Researcher: The target is a plasmid stabilization protein from Bacteroidota. The site spans strands, loops and part of a helix, and the binder is a nanobody.

Target sequence: MVKRKIEWSSQSKADLSNILEFFYIRNGSKTYSNKLNSKLRKAIRLLSKHPLIGIQSDVENIRAIIEGDYAIFYQIVEGTIRIITIWDCRQNPDNLTIKK

Starting binder: EVQLVESGGGLVQPGGSLRLSCAASGRTISDYYLAWYRQAPGKGRELVAGISWEGSTRYADSVKGRFTISRDNAKNTLYLQMNSLRPEDTAVYYCAAFRIRARRGDTITLDLTSYWGQGTLVTVSS

Backbone model:
Amino acid sequence: MVKRKIEWSSQSKADLSNILEFFYIRNGSKTYSNKLNSKLRKAIRLLSKHPLIGIQSDVENIRAIIEGDYAIFYQIVEGTIRIITIWDCRQNPDNLTIKK
Amino acid sequence: EVQLVESGGGLVQPGGSLRLSCAASGRTISDYYLAWYRQAPGKGRELVAGISWEGSTRYADSVKGRFTISRDNAKNTLYLQMNSLRPEDTAVYYCAAFRIRARRGDTITLDLTSYWGQGTLVTVSS
């Protein structure tokens, strides 16, 4: 299998930071935020070697994996897996806007 | 819409095997990502195995090497072969189907749609 590099978009970095900060503030400690960060990053690292394990979309090259309550949207490009956004699946309605 | 019905659950001794089936109706599952989840009493629902339409699979670490997910698009059915069962595999097992749809405009909007079965109980005990 060909390994691809993982690149984080500005949006996805902000999404992760906001998610982790929310739980830090709510809980008063970093314990859950650290566990969640570890789980999400482990799932993302899996895509480097196994990019096709995610849920397919109508847009070629864009997929998502589900980890816990989050959908991690990613794009498969030459040599790279680009992490587009991290979405909370519990939000309703579940419309996501992705800029090209 | 897609309706999913699980079958094949039951009582089995440790070390035994079961084969779960998930029959889909309403639409074909050929364009869907399919998965098995399970929920033990007092616990959250967790992914057991998933399979993309291309056949790429993902397994929970706790079931790797023991469970095998497969799909038969012609029969509109998802399967889970469970071998070397352990008491900690006791749970209600759910079939799920996922699809991401795109709406085009000034930007691309993606929606995640999911369908779930009602579950089948697997009990592993002496």

Modeller: Every structure and outcome here comes from prediction, not measurement, and real binding may differ. Numbering runs sequentially along each chain, without an antibody scheme. The starting design is our first running best.

Researcher: Is the variant with Ile100Met and Leu112Met, both in CDR3, likely to gain or lose affinity?

Modeller: Likely neither, so we keep the start. Met100 adds target Arg63 to its packing partners but loses a backbone hydrogen bond with Asp58. Met112 stays against target Ile55 and gains a backbone bond with Asp94. These changes may offset each other.

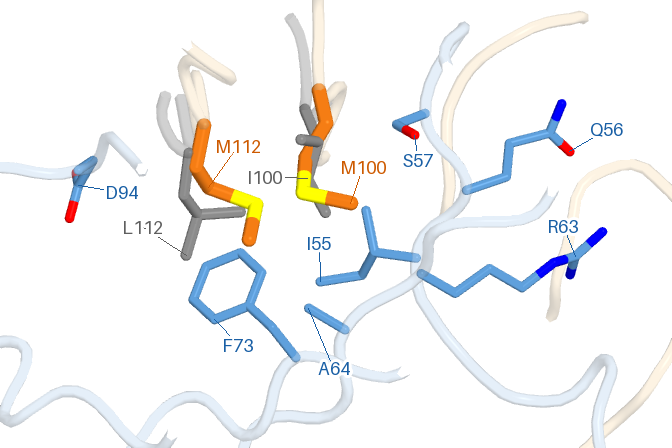
Ile100Met and Leu112Met near target Ile55, Asp58, Arg63 and Asp94, with old side chains gray, new ones orange and target residues blue. Here and below, any dashes link polar atoms that lie close in one sampled model; only those that persist from model to model count as bonds in the text.

Researcher: Should Glu54Asn with Ser56Met, in CDR2, bind worse than the running best?

Modeller: Yes, it is predicted to. Position 54 loses its salt bridge to target Arg63, and position 56 keeps target Ile53 but leaves Leu52. The binder also shifts, shedding other contacts. Neither mutation can be blamed alone.

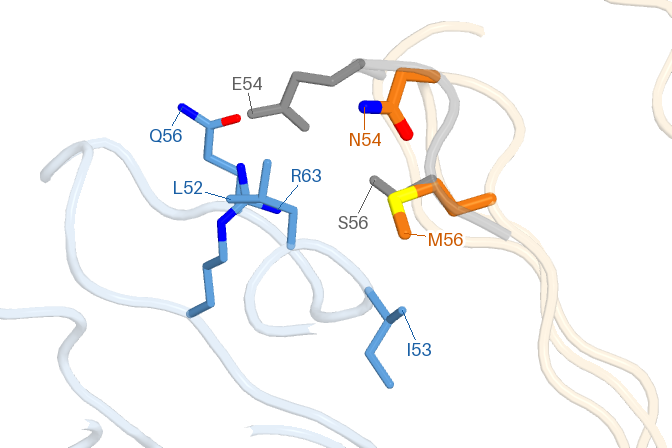
Glu54Asn and Ser56Met with target Leu52, Ile53 and Arg63.

Researcher: Would swapping to the Ile100Leu variant improve our binder?

Modeller: Yes, a predicted improvement, and it becomes the running best. Leu100 keeps target Ser57, Phe73 and the Asp58 backbone bond, trading Ile55, Gln56 and Ala64 for Arg63. Binder Ala102 and Leu112 now reach target Ile62 and Phe73 respectively, though two contacts elsewhere disappear. Leucine's different branching may seat the loop better.

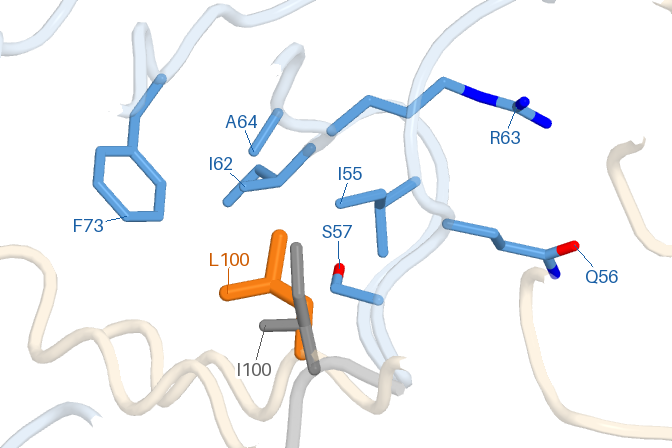
Ile100Leu with target Ser57, Ile62, Arg63 and Phe73.

Researcher: Is the interaction likely to be reinforced by Arg101Asn, next along CDR3?

Modeller: No, likely undermined. Arg101 rests against target Asp58, whereas asparagine finds no stable partner, and binder Ala102 loses its backbone hydrogen bond to that aspartate. The contact at 101 may steady this stretch.

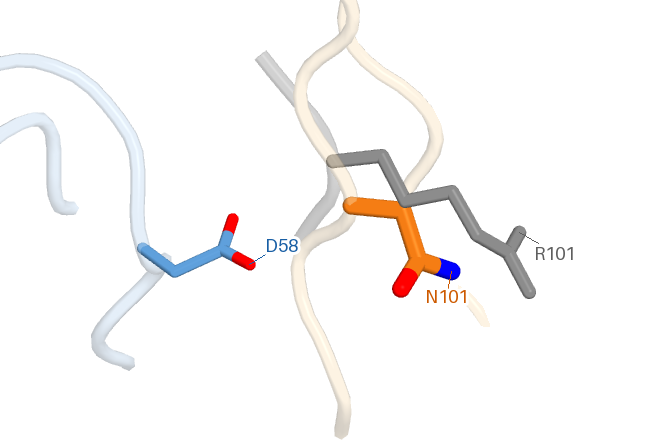
Arg101Asn with target Asp58.

Researcher: What happens to binding with Ser52Thr in CDR2?

Modeller: It is predicted to be roughly unchanged, so serine stays. Ser52 only grazes the target. Threonine packs against target Ile53 and Gln56, and binder Glu54 gains hydrogen bonds to Gln56. The contacts don't explain why this brings no benefit.

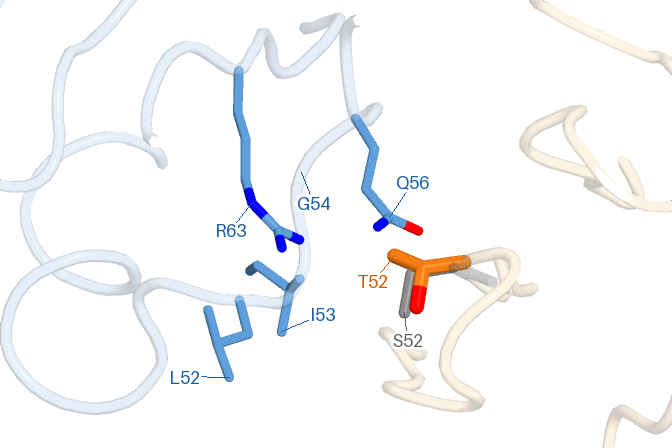
Ser52Thr with target Leu52, Ile53 and Gln56.

Researcher: Is Tyr33Arg, in CDR1, likely to gain or lose affinity?

Modeller: Likely to lose a great deal. Tyrosine lies over target Gly54 and Ile55, while arginine meets Ile55 and Gln56. Binder Trp53, Arg58 and Leu112 each lose a contact too. A flat ring probably suits this surface better than a flexible, charged chain.

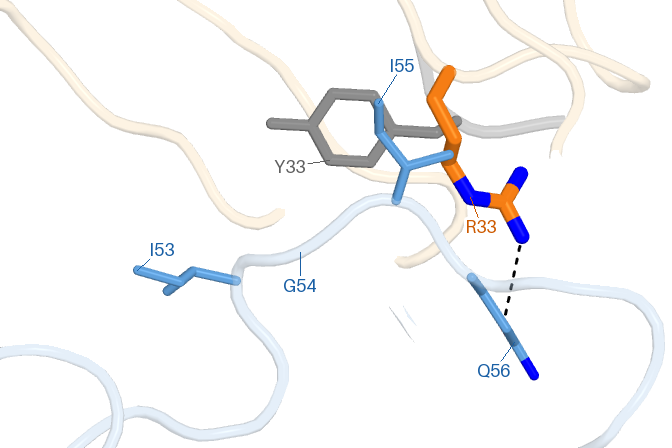
Tyr33Arg with target Gly54, Ile55 and Gln56.

Researcher: Should we expect Leu110Asp, in CDR3, to bind worse?

Modeller: Yes, it should be worse than the running best. Leucine touches target Phe73, whereas aspartate lies against Trp87. Binder Ile108 picks up Phe73 as Leu112 loses it. Taking a carboxylate out of water to sit among nonpolar groups is probably costly.

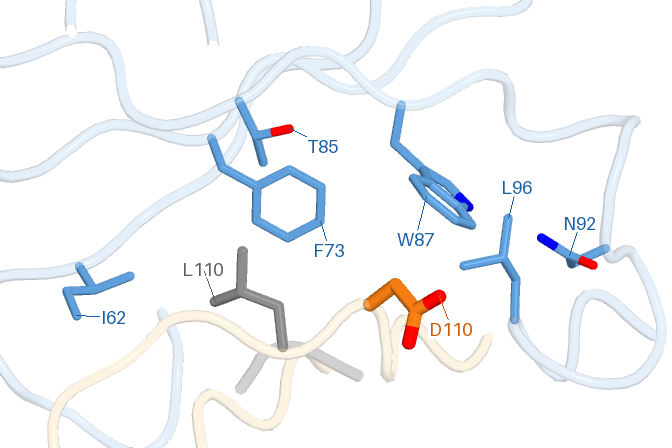
Leu110Asp with target Ile62, Phe73 and Trp87.

Researcher: Would moving to Tyr33Trp be an improvement?

Modeller: No, it is modelled as a lateral change, and tyrosine stays. Tryptophan keeps target Ile55 and exchanges Gly54 packing for a hydrogen bond to the Ile53 backbone. Another aromatic ring apparently serves where arginine does not.

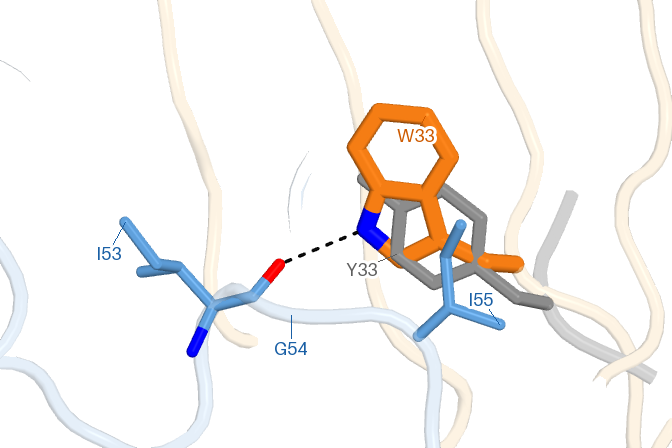
Tyr33Trp with target Ile53, Gly54 and Ile55.

Researcher: Is Ser56Thr likely to reinforce the interaction?

Modeller: No, it likely leaves it as is, and we keep serine. Threonine holds on to target Leu52 and adds Ile53, plausibly through its extra methyl group, while binder Leu112 loses target Ile55.

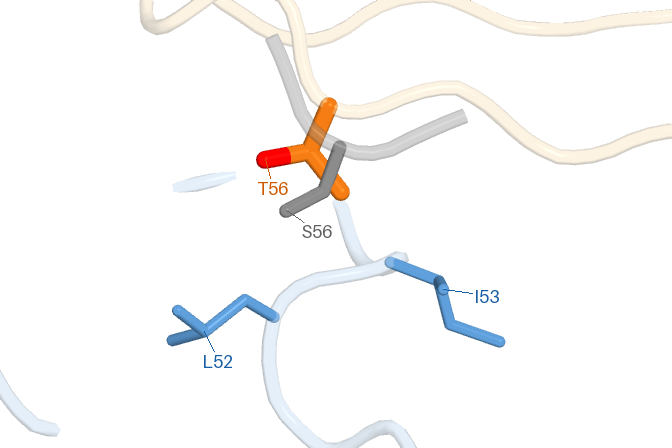
Ser56Thr with target Leu52 and Ile53.

Researcher: What happens if we combine Ser52Ala and Arg101Thr?

Modeller: Predicted binding hardly moves, so neither is kept. Ala52 skims the target as serine does, and Thr101 preserves the contact with target Asp58. Set beside the asparagine variant, this suggests that the contact matters more than arginine's charge.

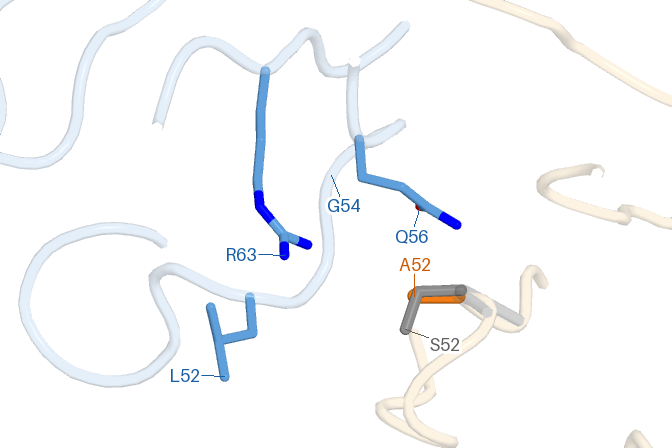
Ser52Ala with target Leu52, Gly54, Gln56 and Arg63.

Researcher: Is Ser52Tyr likely to raise or lower affinity?

Modeller: Likely to lower it sharply. Unlike serine, tyrosine reaches target Ile65 and Ile66 and hydrogen bonds to the Ile66 backbone. However, binder Arg58 loses its own bond there, and binder Asp61 loses its salt bridge to target Lys42. The bulky ring seems to displace established interactions.

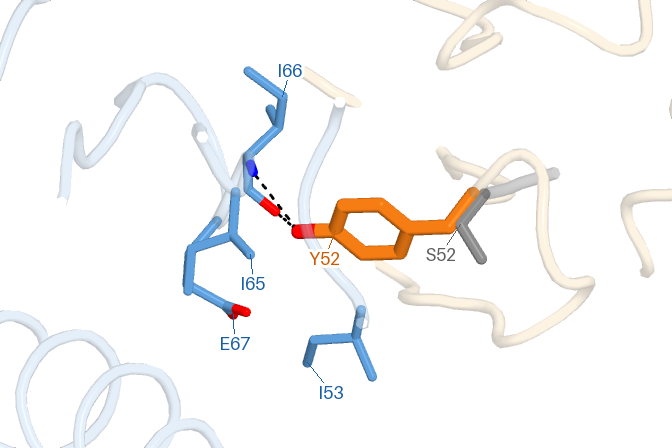
Ser52Tyr with target Ile65, Ile66 and Glu67, the old binder overlaid on the new pose.

Researcher: Should Asp111Tyr, in CDR3, bind worse than the running best?

Modeller: No, it is expected to bind about the same, and is not carried forward. Aspartate only brushes target Asp94 and Asn95, and tyrosine scarcely reaches Thr97, so the position looks peripheral.

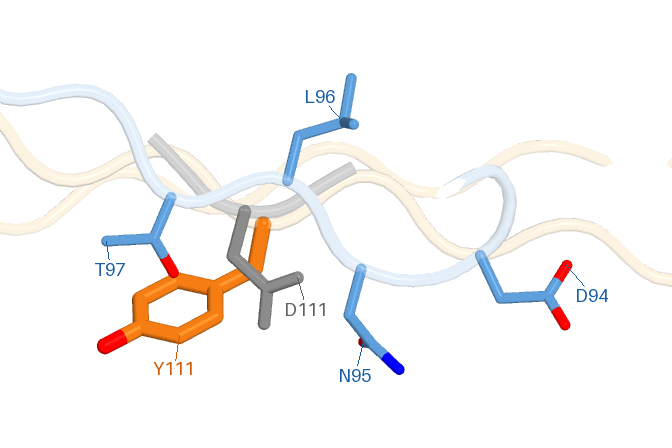
Asp111Tyr with target Asp94, Asn95 and Thr97.

Researcher: Would taking Phe98Tyr and Leu110Phe together in CDR3 improve the binder?

Modeller: Yes, a computed improvement, and both join Leu100 in the running best. Tyr98 keeps target Ile55 and adds Ile66. Where Leu110 meets only target Phe73, Phe110 also reaches Ser57, Val59, Ile62 and Ile98, although binder Leu112 loses its packing. Fuller hydrophobic coverage may explain the gain, but the credit belongs to the pair.

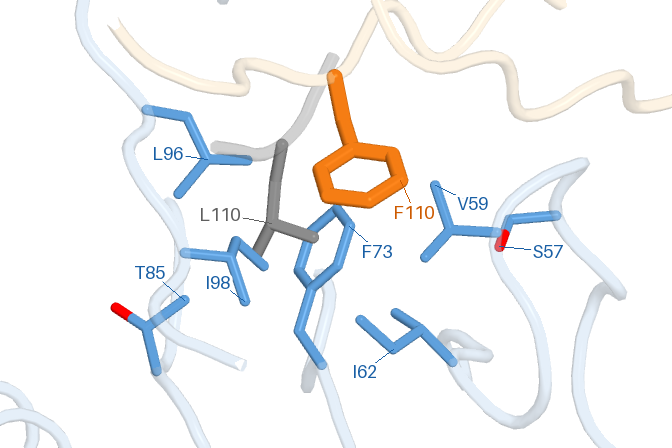
Leu110Phe with target Ser57, Val59, Ile62, Phe73 and Ile98.

Researcher: On this background, is Tyr33Trp likely to reinforce the interaction?

Modeller: No, likely no change, so Tyr33 remains. Tryptophan again keeps target Ile55 and trades Gly54 for a hydrogen bond to the Ile53 backbone, apparently an even exchange.

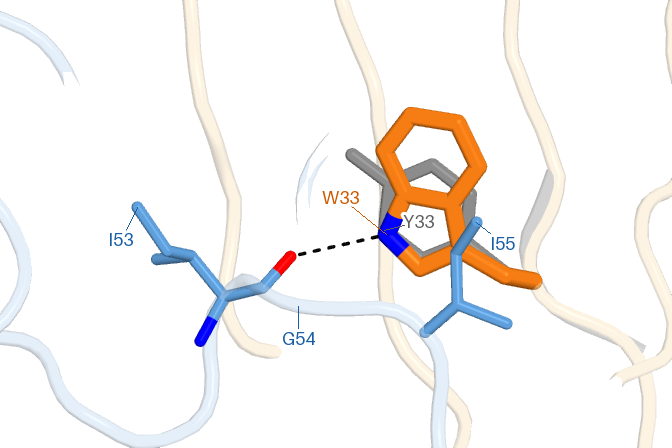
Tyr33Trp beside target Ile53, Gly54 and Ile55.

Researcher: What happens to binding with Arg104Leu in CDR3?

Modeller: It is predicted to improve, making this the running best. Arginine has no lasting contact, whereas leucine settles against target Val59. The pose shifts, bringing binder Ala102 onto target Val59 and Ile62, while binder Phe110 gives up Ser57 and Val59. A nonpolar side chain probably helps the loop cover this patch.

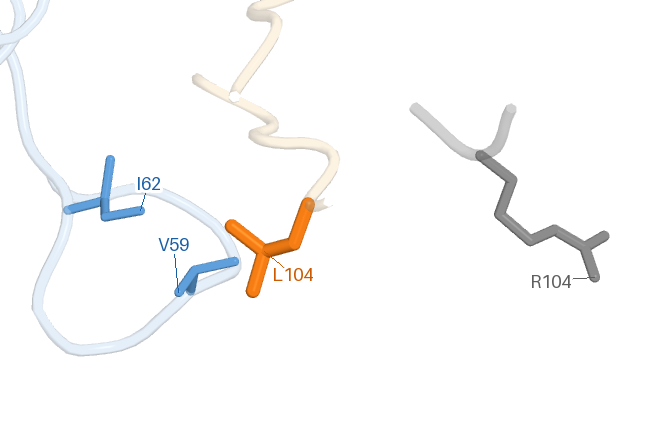
Arg104Leu with target Val59 and Ile62, the old binder overlaid on the new pose.

Researcher: With Leu104 in place, is Ser52Tyr likely to gain or lose affinity?

Modeller: Likely to lose heavily. Tyrosine replaces serine's glancing contacts with packing against target Ile53, Gly54 and Ile65. The binder moves, its Glu54 loses the salt bridge to target Arg63, and its Tyr33 leaves target Gly54. Again there seems to be too little room for a ring.

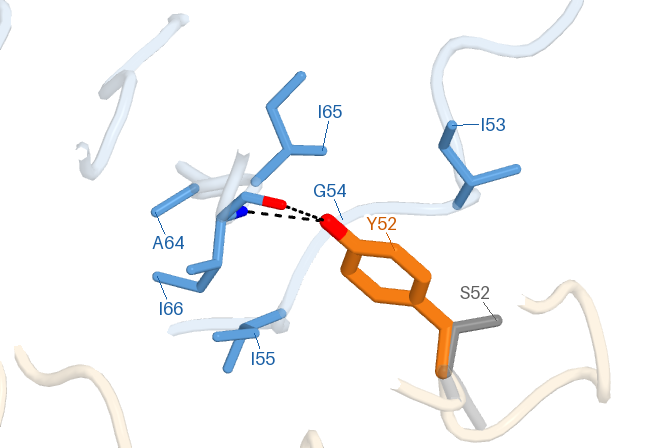
Ser52Tyr with target Ile53, Gly54 and Ile65, the old binder overlaid on the new pose.

Researcher: Should Arg58Tyr in CDR2, with Ala102Tyr in CDR3, bind worse?

Modeller: Yes, far worse in the prediction. Tyr58 touches target Leu46 and Ile53 but lacks arginine's salt bridge to Glu67 and hydrogen bond to the Ile66 backbone. Tyr102 keeps alanine's contacts, yet the pose changes and binder Leu104 leaves target Val59. Lost polar pairing, added bulk or both could be responsible.

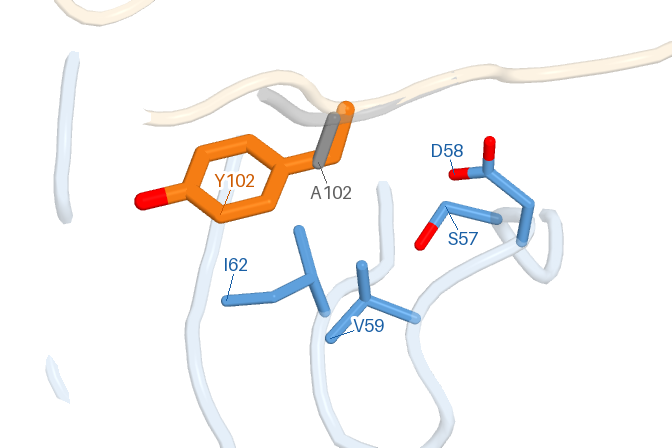
Ala102Tyr with target Asp58, Val59 and Ile62.

Researcher: Would switching to Trp53His in CDR2, together with Leu104Met, be an improvement?

Modeller: No, it is predicted to be a sideways step, and neither is adopted. Tryptophan leans on target Gln56, which histidine hardly reaches. Met104 keeps target Val59 and adds Ile62, while binder Ala102 and Ile108 lose Ile62, so the packing seems mostly redistributed.

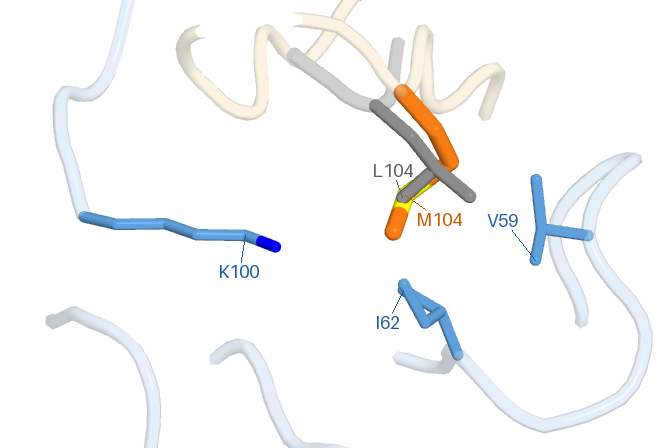
Leu104Met with target Val59, Ile62 and Lys100.

Researcher: Which design is best overall?

Modeller: The one carrying Phe98Tyr, Ile100Leu, Arg104Leu and Leu110Phe. It is predicted to bind far better than the start, with a confidently modelled interface.

Its sequence: EVQLVESGGGLVQPGGSLRLSCAASGRTISDYYLAWYRQAPGKGRELVAGISWEGSTRYADSVKGRFTISRDNAKNTLYLQMNSLRPEDTAVYYCAAYRLRARLGDTITFDLTSYWGQGTLVTVSS

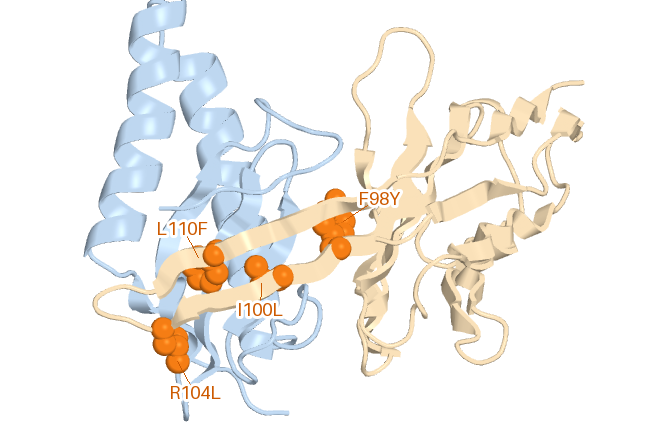
The final complex, with the target pale blue, the binder pale orange and side chains that differ from the start as orange spheres.

Researcher: What does this target want from a binder?

Modeller: The predictions favor hydrophobic and aromatic side chains in CDR3. In the best design, Tyr98 covers target Ile55 and Ile66, Leu100 meets target Ala64 and Phe73, and Leu104 rests on target Val59. Phe110 sits among target Ile62, Phe73, Ile84, Thr85 and Trp87. Binder positions 100 and 102 make backbone hydrogen bonds with target Asp58, and 101 appears to need a residue that also touches it.

Elsewhere on the binder, they favor an aromatic ring at 33 and a small residue at 52. They also support keeping Glu54, Arg58 and Asp61 paired with target Arg63, Glu67 and Lys42 respectively, though no variant isolates those salt bridges. They disfavor arginine at 33, tyrosine at 52, asparagine at 101 and aspartate at 110. A side chain's new contacts have to be weighed against those its neighbors lose.